Mutational analysis of a minibinder against an ApeI dehydratase-like protein

The starting design is a 69-residue minibinder that lies along an exposed strand of its target, an ApeI dehydratase-like domain-containing protein from Holophagaceae. All structures here are computed, not measured, and every effect on binding is a prediction drawn from them.

Target sequence: MRFPASARVAPAGPEGSAAFALELDPELLGFQGHFPGNPILPGVVQVDWAIHFAEAAFGPLGAFRGLEHLKFTDIVRPGQALTLTLALDPARESLRFAFQDGDTRKACGIIHFQGNT

Starting binder sequence: GPINLEGLTPEELRLVYNIGYVLKVEVDEDGNIEIRVYYEYENGELEEVEVPEKALEIMKELIREIVNR

Computed backbone of the complex, before any changes:
Amino acid sequence: MRFPASARVAPAGPEGSAAFALELDPELLGFQGHFPGNPILPGVVQVDWAIHFAEAAFGPLGAFRGLEHLKFTDIVRPGQALTLTLALDPARESLRFAFQDGDTRKACGIIHFQGNT
Amino acid sequence: GPINLEGLTPEELRLVYNIGYVLKVEVDEDGNIEIRVYYEYENGELEEVEVPEKALEIMKELIREIVNR
Repeated sequence: MRFPASARVAPAGPEGSAAFALELDPELLGFQGHFPGNPILPGVVQVDWAIHFAEAAFGPLGAFRGLEHLKFTDIVRPGQALTLTLALDPARESLRFAFQDGDTRKACGIIHFQGNT
Repeated sequence: GPINLEGLTPEELRLVYNIGYVLKVEVDEDGNIEIRVYYEYENGELEEVEVPEKALEIMKELIREIVNR
């Protein structure tokens, strides 16, 4: 399975916000092969998840154009309680995301898209 | 596609997984990928870090998968 089981939760932000509680099953593809006995979630997989859930919440975002202020400040492991928050800014063609485990920020960044073709 | 991590040093692996770094990625209209990596100090200042070519190539491959999703 490529993406975690999720439950949409009430967004804590303005219009264009969404939030998901994620279930980090050890069998998720993102945990496999890195590393034996020490599974950690790669940063690119976290971006892939952010885009996936953003498109579930907001519809197609368009062509990927970049990442800005992308930070991975703590390792994500199986079994952790992880919340994804998303904020779409259509005027800037950008998506802000953050992953948190309770009060601990795990990752955050801004994804740029070029919508409408 | 499968990511080939064979032969990477611990530092190169840290760069590929982006732990402890701040990234900026740009994709132009021709599909060219530019990646810049920064160390962030406690006061918020950023210092650009040179990325070994092998790690950079792997990071671009990972970004290409997002581009082509």

The binder's first strand and the preceding loop pair with the target through backbone hydrogen bonds, from binder Gly20, Leu23, Val25 and Val27 to the stretch between target Arg65 and Phe72. On one side, Leu13 and Tyr17 of the binder's first helix lie against the target loop around Phe35. On the other, Leu62, Ile66 and Val67 of its second helix cover a hydrophobic patch formed by target Val44, Val47 and Phe64. Binder Glu40 and Arg69 form salt bridges with target Lys71 and Glu55, respectively.

Each mutant is built on, and compared with, the best design so far, called the reference. Mutations always refer to binder positions.

(1) Glu26Gln + Glu40Leu has decreased predicted affinity relative to the reference. In the binder's first strand, Glu26 only grazes target Arg65 and Gly66, while Glu40 in the second strand pairs with target Lys71. The mutant cannot be placed on the target with confidence, so its contacts are unknown. Leucine cannot form the salt bridge, which is a plausible cause, but the mutations are not tested separately.

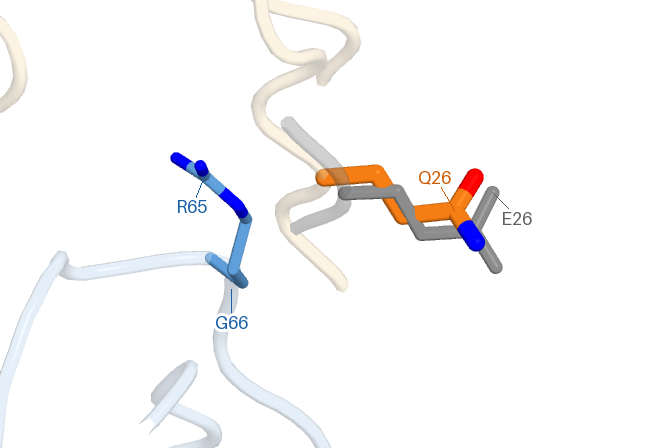
Glu26Gln near target Arg65 and Gly66, with the old side chain in gray, the new one in orange and target residues in blue. Here and below, any dashes link polar atoms that lie close in one sampled model; the text counts only contacts that most of the models share.

(2) The Glu26Asp + Arg69Leu mutant is predicted to bind less avidly than the reference. Binder Asp26 brushes target Arg65 and Gly66 much as glutamate does. At the binder's C-terminus, Arg69 rests on target Ile51 and pairs with Glu55, whereas Leu69 makes no lasting contact. Binder Ile66 also shifts from target Val47 and Phe64 toward Asp48, suggesting that the arginine helps seat the second helix.

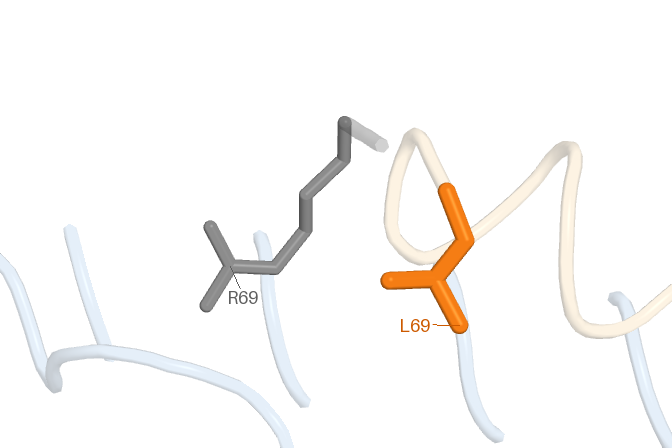
Arg69Leu, with the old binder laid onto the new pose and no target residue close enough to draw.

(3) With Ile66Leu in place, predicted binding rises, and this mutant becomes the reference. Leu66, in the binder's second helix, keeps the contacts with target Val44, Val47 and Phe64 and also reaches Asp48. Binder Arg69 gains a salt bridge and a hydrogen bond to the backbone of target Asp48, although it also approaches the like-charged target Arg2. Leucine branches farther from the backbone than isoleucine and suits helices well, which may let this end of the binder settle more closely.

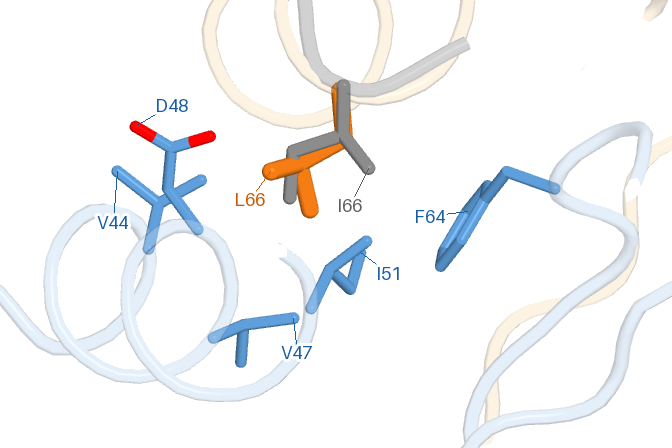
Ile66Leu among target Val44, Val47, Asp48, Ile51 and Phe64.

(4) For Tyr17Phe + Leu62Met, the computed verdict is improved binding, and both mutations are carried forward. In the binder's first helix, Tyr17 of the reference lies against target Phe35, Ile40 and Pro42; Phe17 keeps these partners and also meets His34. Binder Met62 touches target Val44 just as leucine does. Dropping the hydroxyl may suit the largely nonpolar loop, and flexible methionine may fit the valine better, but neither mutation can be credited alone.

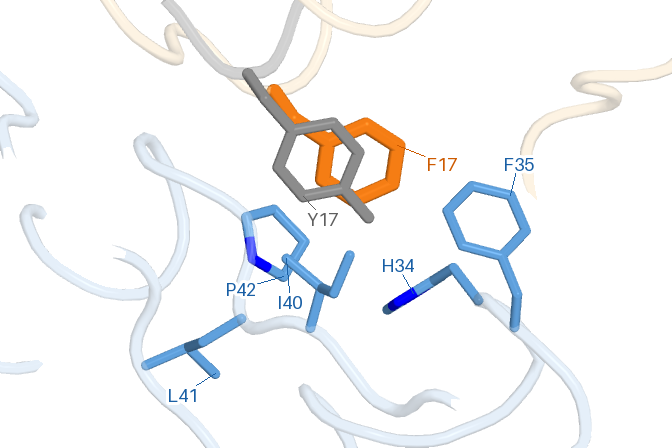
Tyr17Phe beside target His34, Phe35, Ile40, Leu41 and Pro42.

(5) With Glu26Asp as its only new mutation, the binder is expected to track the reference closely, and the change is not kept. Either acid makes only glancing contact with target Arg65, so side-chain length seems to matter little here. This points to Arg69Leu as the likelier cause of the decline in mutant 2, although the background has since changed.

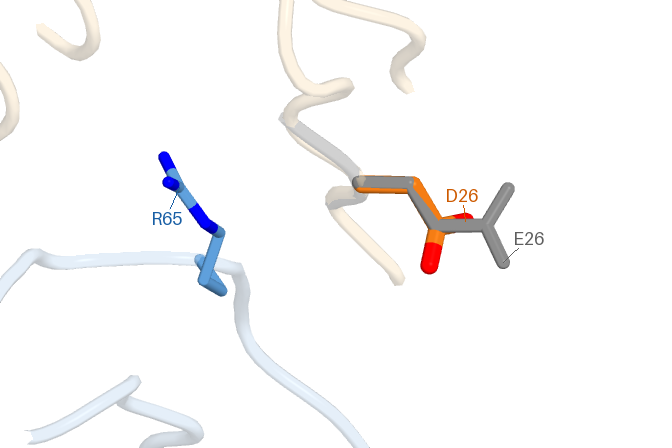
Glu26Asp next to target Arg65.

(6) Predicted binding strength for Arg69Gln is far lower than for the reference. Binder Arg69 forms salt bridges with target Asp48 and Glu55, hydrogen bonds to the Asp48 backbone and lies against Ile51. Gln69 gives all this up for a hydrogen bond to target Arg2. Neither relief from the like charge of Arg2 nor a new contact between binder Ile19 and target Ile75 compensates. This acidic face of the target helix appears to call for a long, positive side chain.

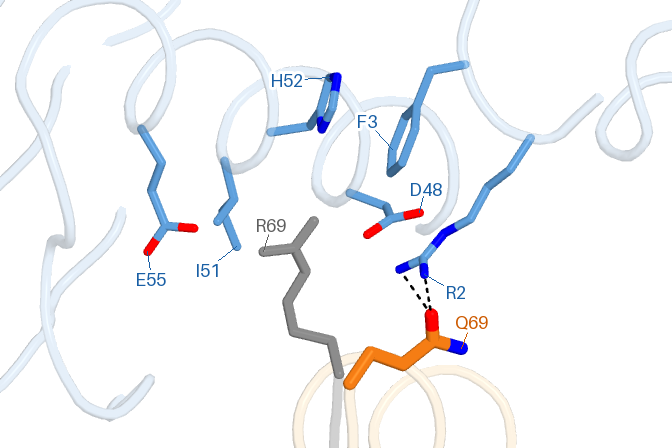
Arg69Gln with target Arg2, Phe3, Asp48, Ile51, His52 and Glu55.

(7) Lys24Asp + Glu65Leu has increased predicted affinity and becomes the reference. In the binder's first strand, Lys24 only skims target Leu67, whereas Asp24 hydrogen bonds to the backbone of target His69. Neighboring binder Leu23 also regains the backbone bond to His69 seen in the starting design. Position 65, in the binder's second helix, has no persistent target contact as either residue. A short hydrogen-bond acceptor may firm up the strand pairing, but an indirect contribution from Leu65 cannot be excluded.

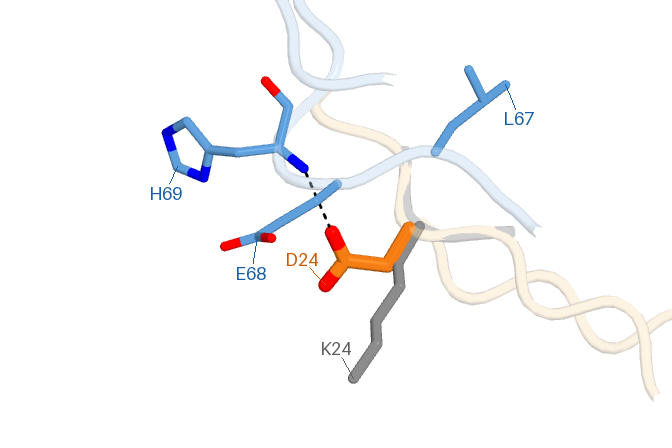
Lys24Asp beside target Leu67, Glu68 and His69.

(8) The Val37Thr + Tyr38Phe mutant is expected to bind about as well as the reference, which is retained. Both positions lie in the binder's second strand, and neither engages the target before or after mutation. Adding a hydroxyl at one and removing it from the other therefore has no evident bearing on the interface.

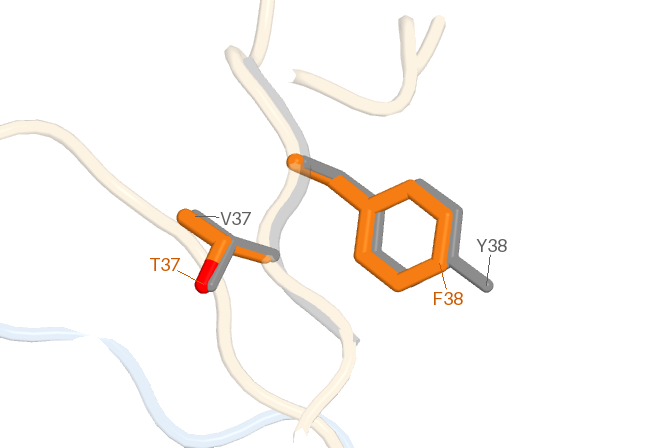
Val37Thr + Tyr38Phe, with no target residue near enough to draw.

(9) With Gly31Asp in place, modeled binding stays level, and the mutation is not adopted. Gly31, at the start of the binder's second strand, makes no stable contact, while Asp31 forms a salt bridge with target Arg65. An exposed ion pair competes with water and may yield little net benefit; losing glycine's backbone freedom could also offset it.

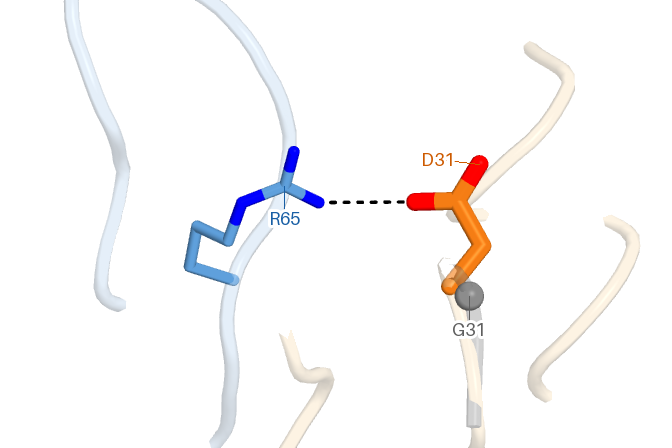
Gly31Asp and target Arg65.

(10) For Asn68Asp, the predicted verdict is steady binding, so the reference stands. This residue ends the binder's second helix and has no sustained target contact as either amide or acid. Although it directly precedes binder Arg69, the added negative charge seems to be tolerated.

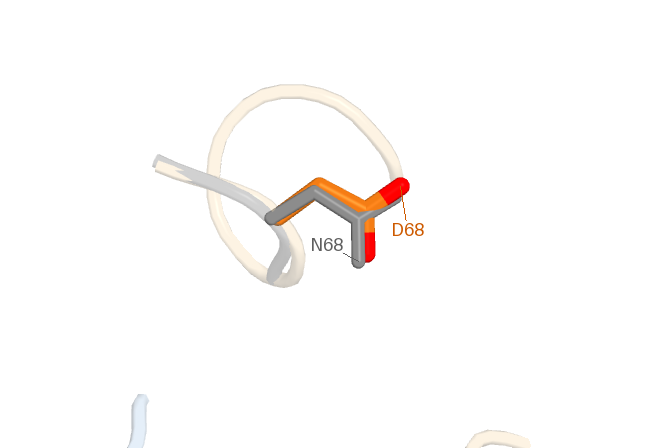
Asn68Asp, with no target residue within drawing distance.

(11) A binder carrying Val49Ile is expected to keep pace with the reference and does not replace it. Position 49 is in a binder loop, where neither side chain makes regular contact with the target. The extra carbon apparently has no target surface to cover.

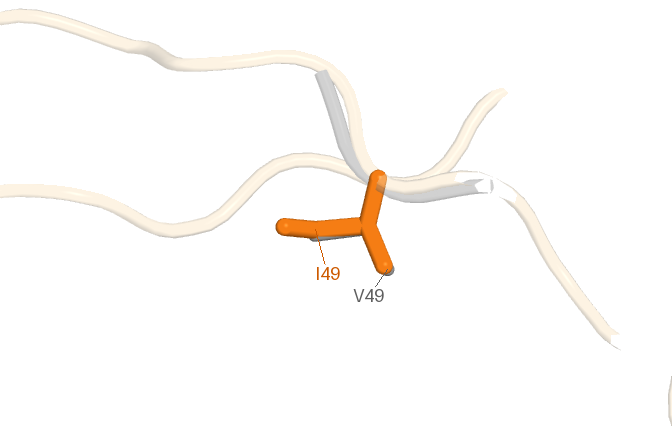
Val49Ile, shown without target residues because none is close enough.

(12) Computed binding strength for Asp30Asn seems level with the reference, which is unchanged. The residue sits in the loop between the binder's first and second strands and has no stable target partner in either form. Its charge appears dispensable.

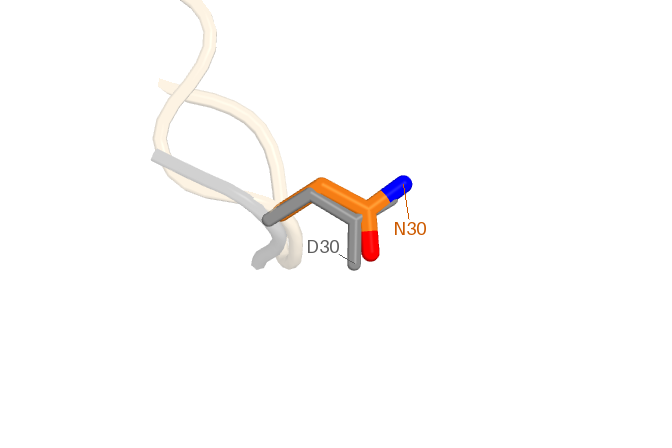
Asp30Asn, with no target residue close enough to show.

(13) Asn18Leu + Val27Phe has decreased predicted affinity relative to the reference. In the loop after the binder's first helix, Leu18 rests on target Phe72 as asparagine does. In the first strand, binder Phe27 still touches target Phe64 and Arg65, but the backbone hydrogen bond from Val27 to Arg65 is lost. The bulky ring may pry this end of the strand away, though Asn18Leu could share responsibility.

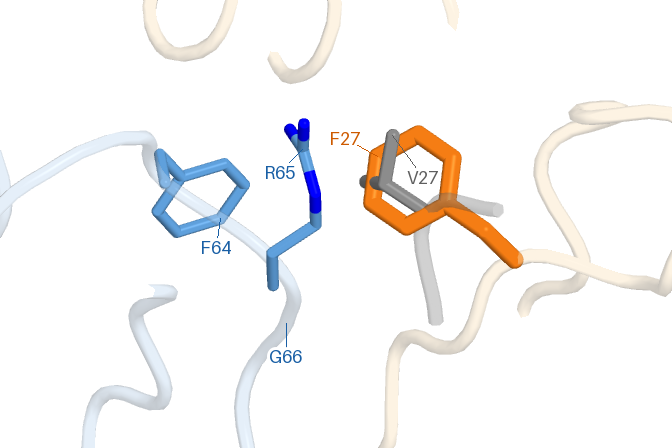
Val27Phe against target Phe64, Arg65 and Gly66.

(14) The Asn4Ser + Gly31Asp mutant is predicted to bind about as well as the reference, and neither mutation is kept. Position 4, in the binder's N-terminal loop, has no lasting target contact with either side chain. Binder Asp31 again pairs with target Arg65, as in mutant 9, without a discernible benefit.

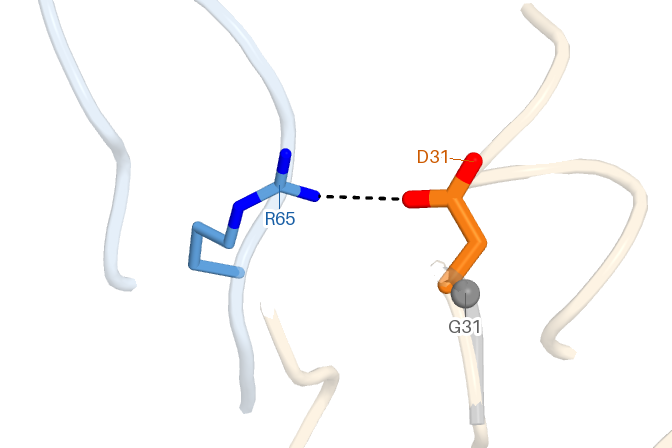
Gly31Asp of mutant 14 beside target Arg65.

(15) With Arg69Lys in place, predicted binding falls. Binder Lys69 preserves the salt bridge with target Glu55 but loses the interactions with Asp48 and the contact with Ile51. Positive charge alone thus seems insufficient. Together with the leucine and glutamine mutants, this suggests that arginine's reach and broad guanidinium group are what allow it to span the site.

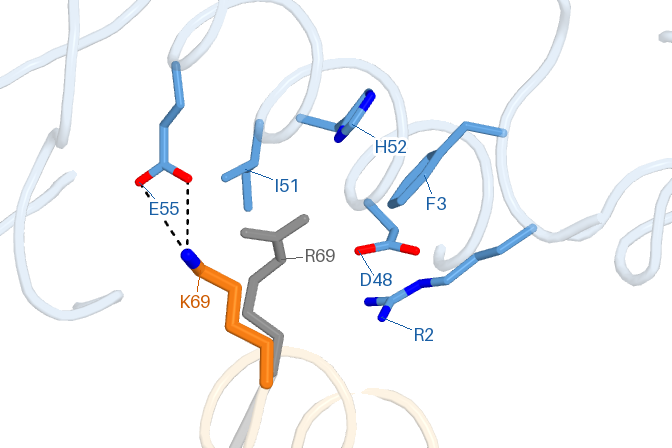
Arg69Lys with target Arg2, Phe3, Asp48, Ile51, His52 and Glu55.

(16) For Pro10Glu + Gly31Asp, the modeled verdict is steady binding, and the reference is retained. Position 10, in the binder's first helix, does not engage the target as proline or glutamate. The salt bridge from binder Asp31 to target Arg65 forms once more, so it is reproducible in the models yet brings no evident advantage.

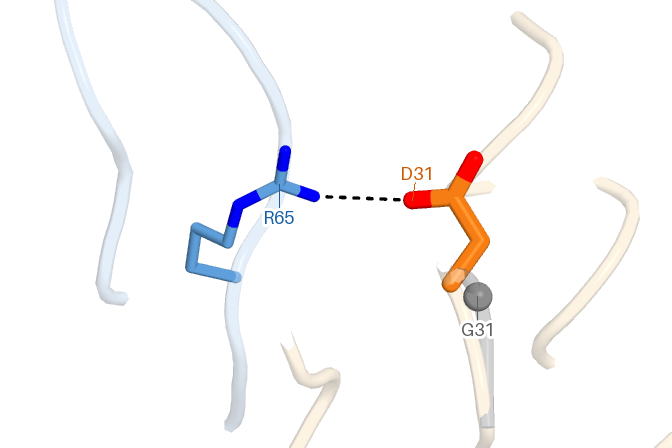
Gly31Asp of mutant 16 next to target Arg65.

(17) With Glu40Tyr + Leu66Tyr included, the binder is expected to underperform the reference. Binder Tyr40 leans on target Lys71 but cannot replace the salt bridge. Binder Tyr66 keeps target Val44 and Asp48, adds Val45 and a backbone hydrogen bond involving Arg2, and leaves Val47 and Phe64. Binder Phe17, Met62 and Val67 pick up target Leu41, Pro42 and Val47, respectively, while binder Arg69 loses target Glu55. The larger ring may displace the second helix, but its effect cannot be separated from the loss of Glu40.

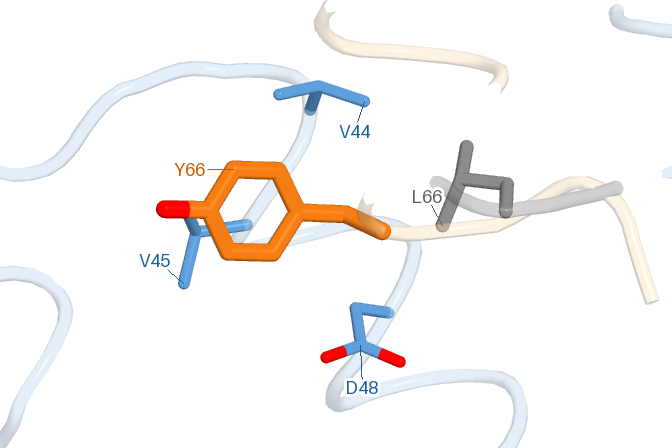
Leu66Tyr with target Val44, Val45 and Asp48, with the old binder laid onto the new pose.

(18) Predicted binding strength for Leu23Ala + Glu26Trp seems level with the reference, and the pair is not adopted. Binder Ala23 loses side-chain contact with target Leu70 but keeps the backbone bonds to His69 and Leu70. Binder Trp26, despite its size, only brushes target Arg65 and Gly66. Elsewhere, binder Leu5 meets target Phe35, and binder Asn18 hydrogen bonds to the backbone of target Leu70. The backbone may matter more than the side chain at position 23, although these new contacts could mask a loss.

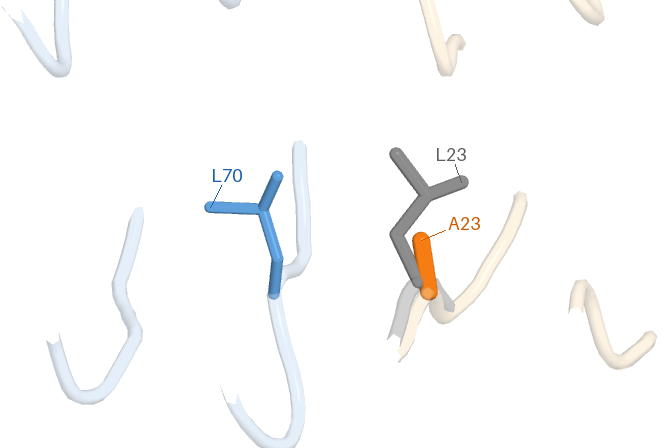
Leu23Ala beside target Leu70.

The best design overall is mutant 7, which carries Tyr17Phe + Lys24Asp + Leu62Met + Glu65Leu + Ile66Leu. It is predicted to bind far better than the starting design, and its interface is modeled with confidence.

Final binder sequence: GPINLEGLTPEELRLVFNIGYVLDVEVDEDGNIEIRVYYEYENGELEEVEVPEKALEIMKEMIRLLVNR

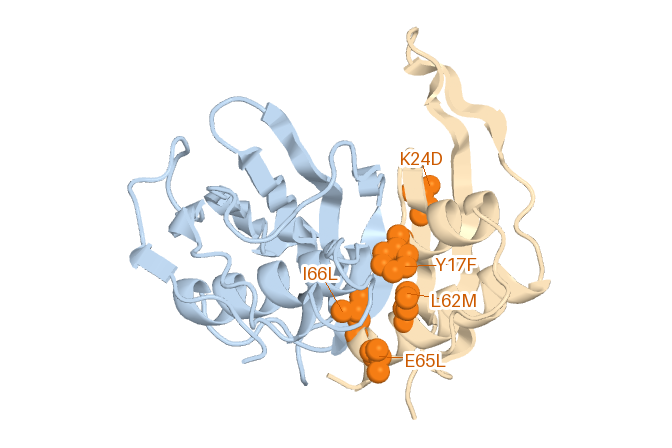
The final complex, with the target in pale blue, the binder in pale orange and side chains that differ from the start as orange spheres.

The predictions favor a binder that pairs its backbone with the target from Arg65 to Phe72, through binder positions 20, 23, 25 and 27. Along this strand they favor a compact valine at 27 and a short acceptor, aspartate, at 24 facing the backbone of target His69. Nonpolar side chains flank the strand: binder Phe17 against target His34, Phe35, Ile40 and Pro42, binder Met62 on target Val44, and binder Leu66 on target Val44, Val47 and Phe64. Support for Leu66 is direct, whereas that for positions 17, 24, 27 and 62 comes from paired mutations.

The clearest predicted requirement is arginine at binder position 69, spanning target Asp48, Ile51 and Glu55; even lysine falls short. An acid at binder position 40, opposite target Lys71, also looks worth keeping. The models argue against replacing either charged residue and, more tentatively, against aromatic bulk at binder positions 27 and 66. They show little to gain from an added salt bridge to target Arg65, or from most changes to residues that do not touch the target.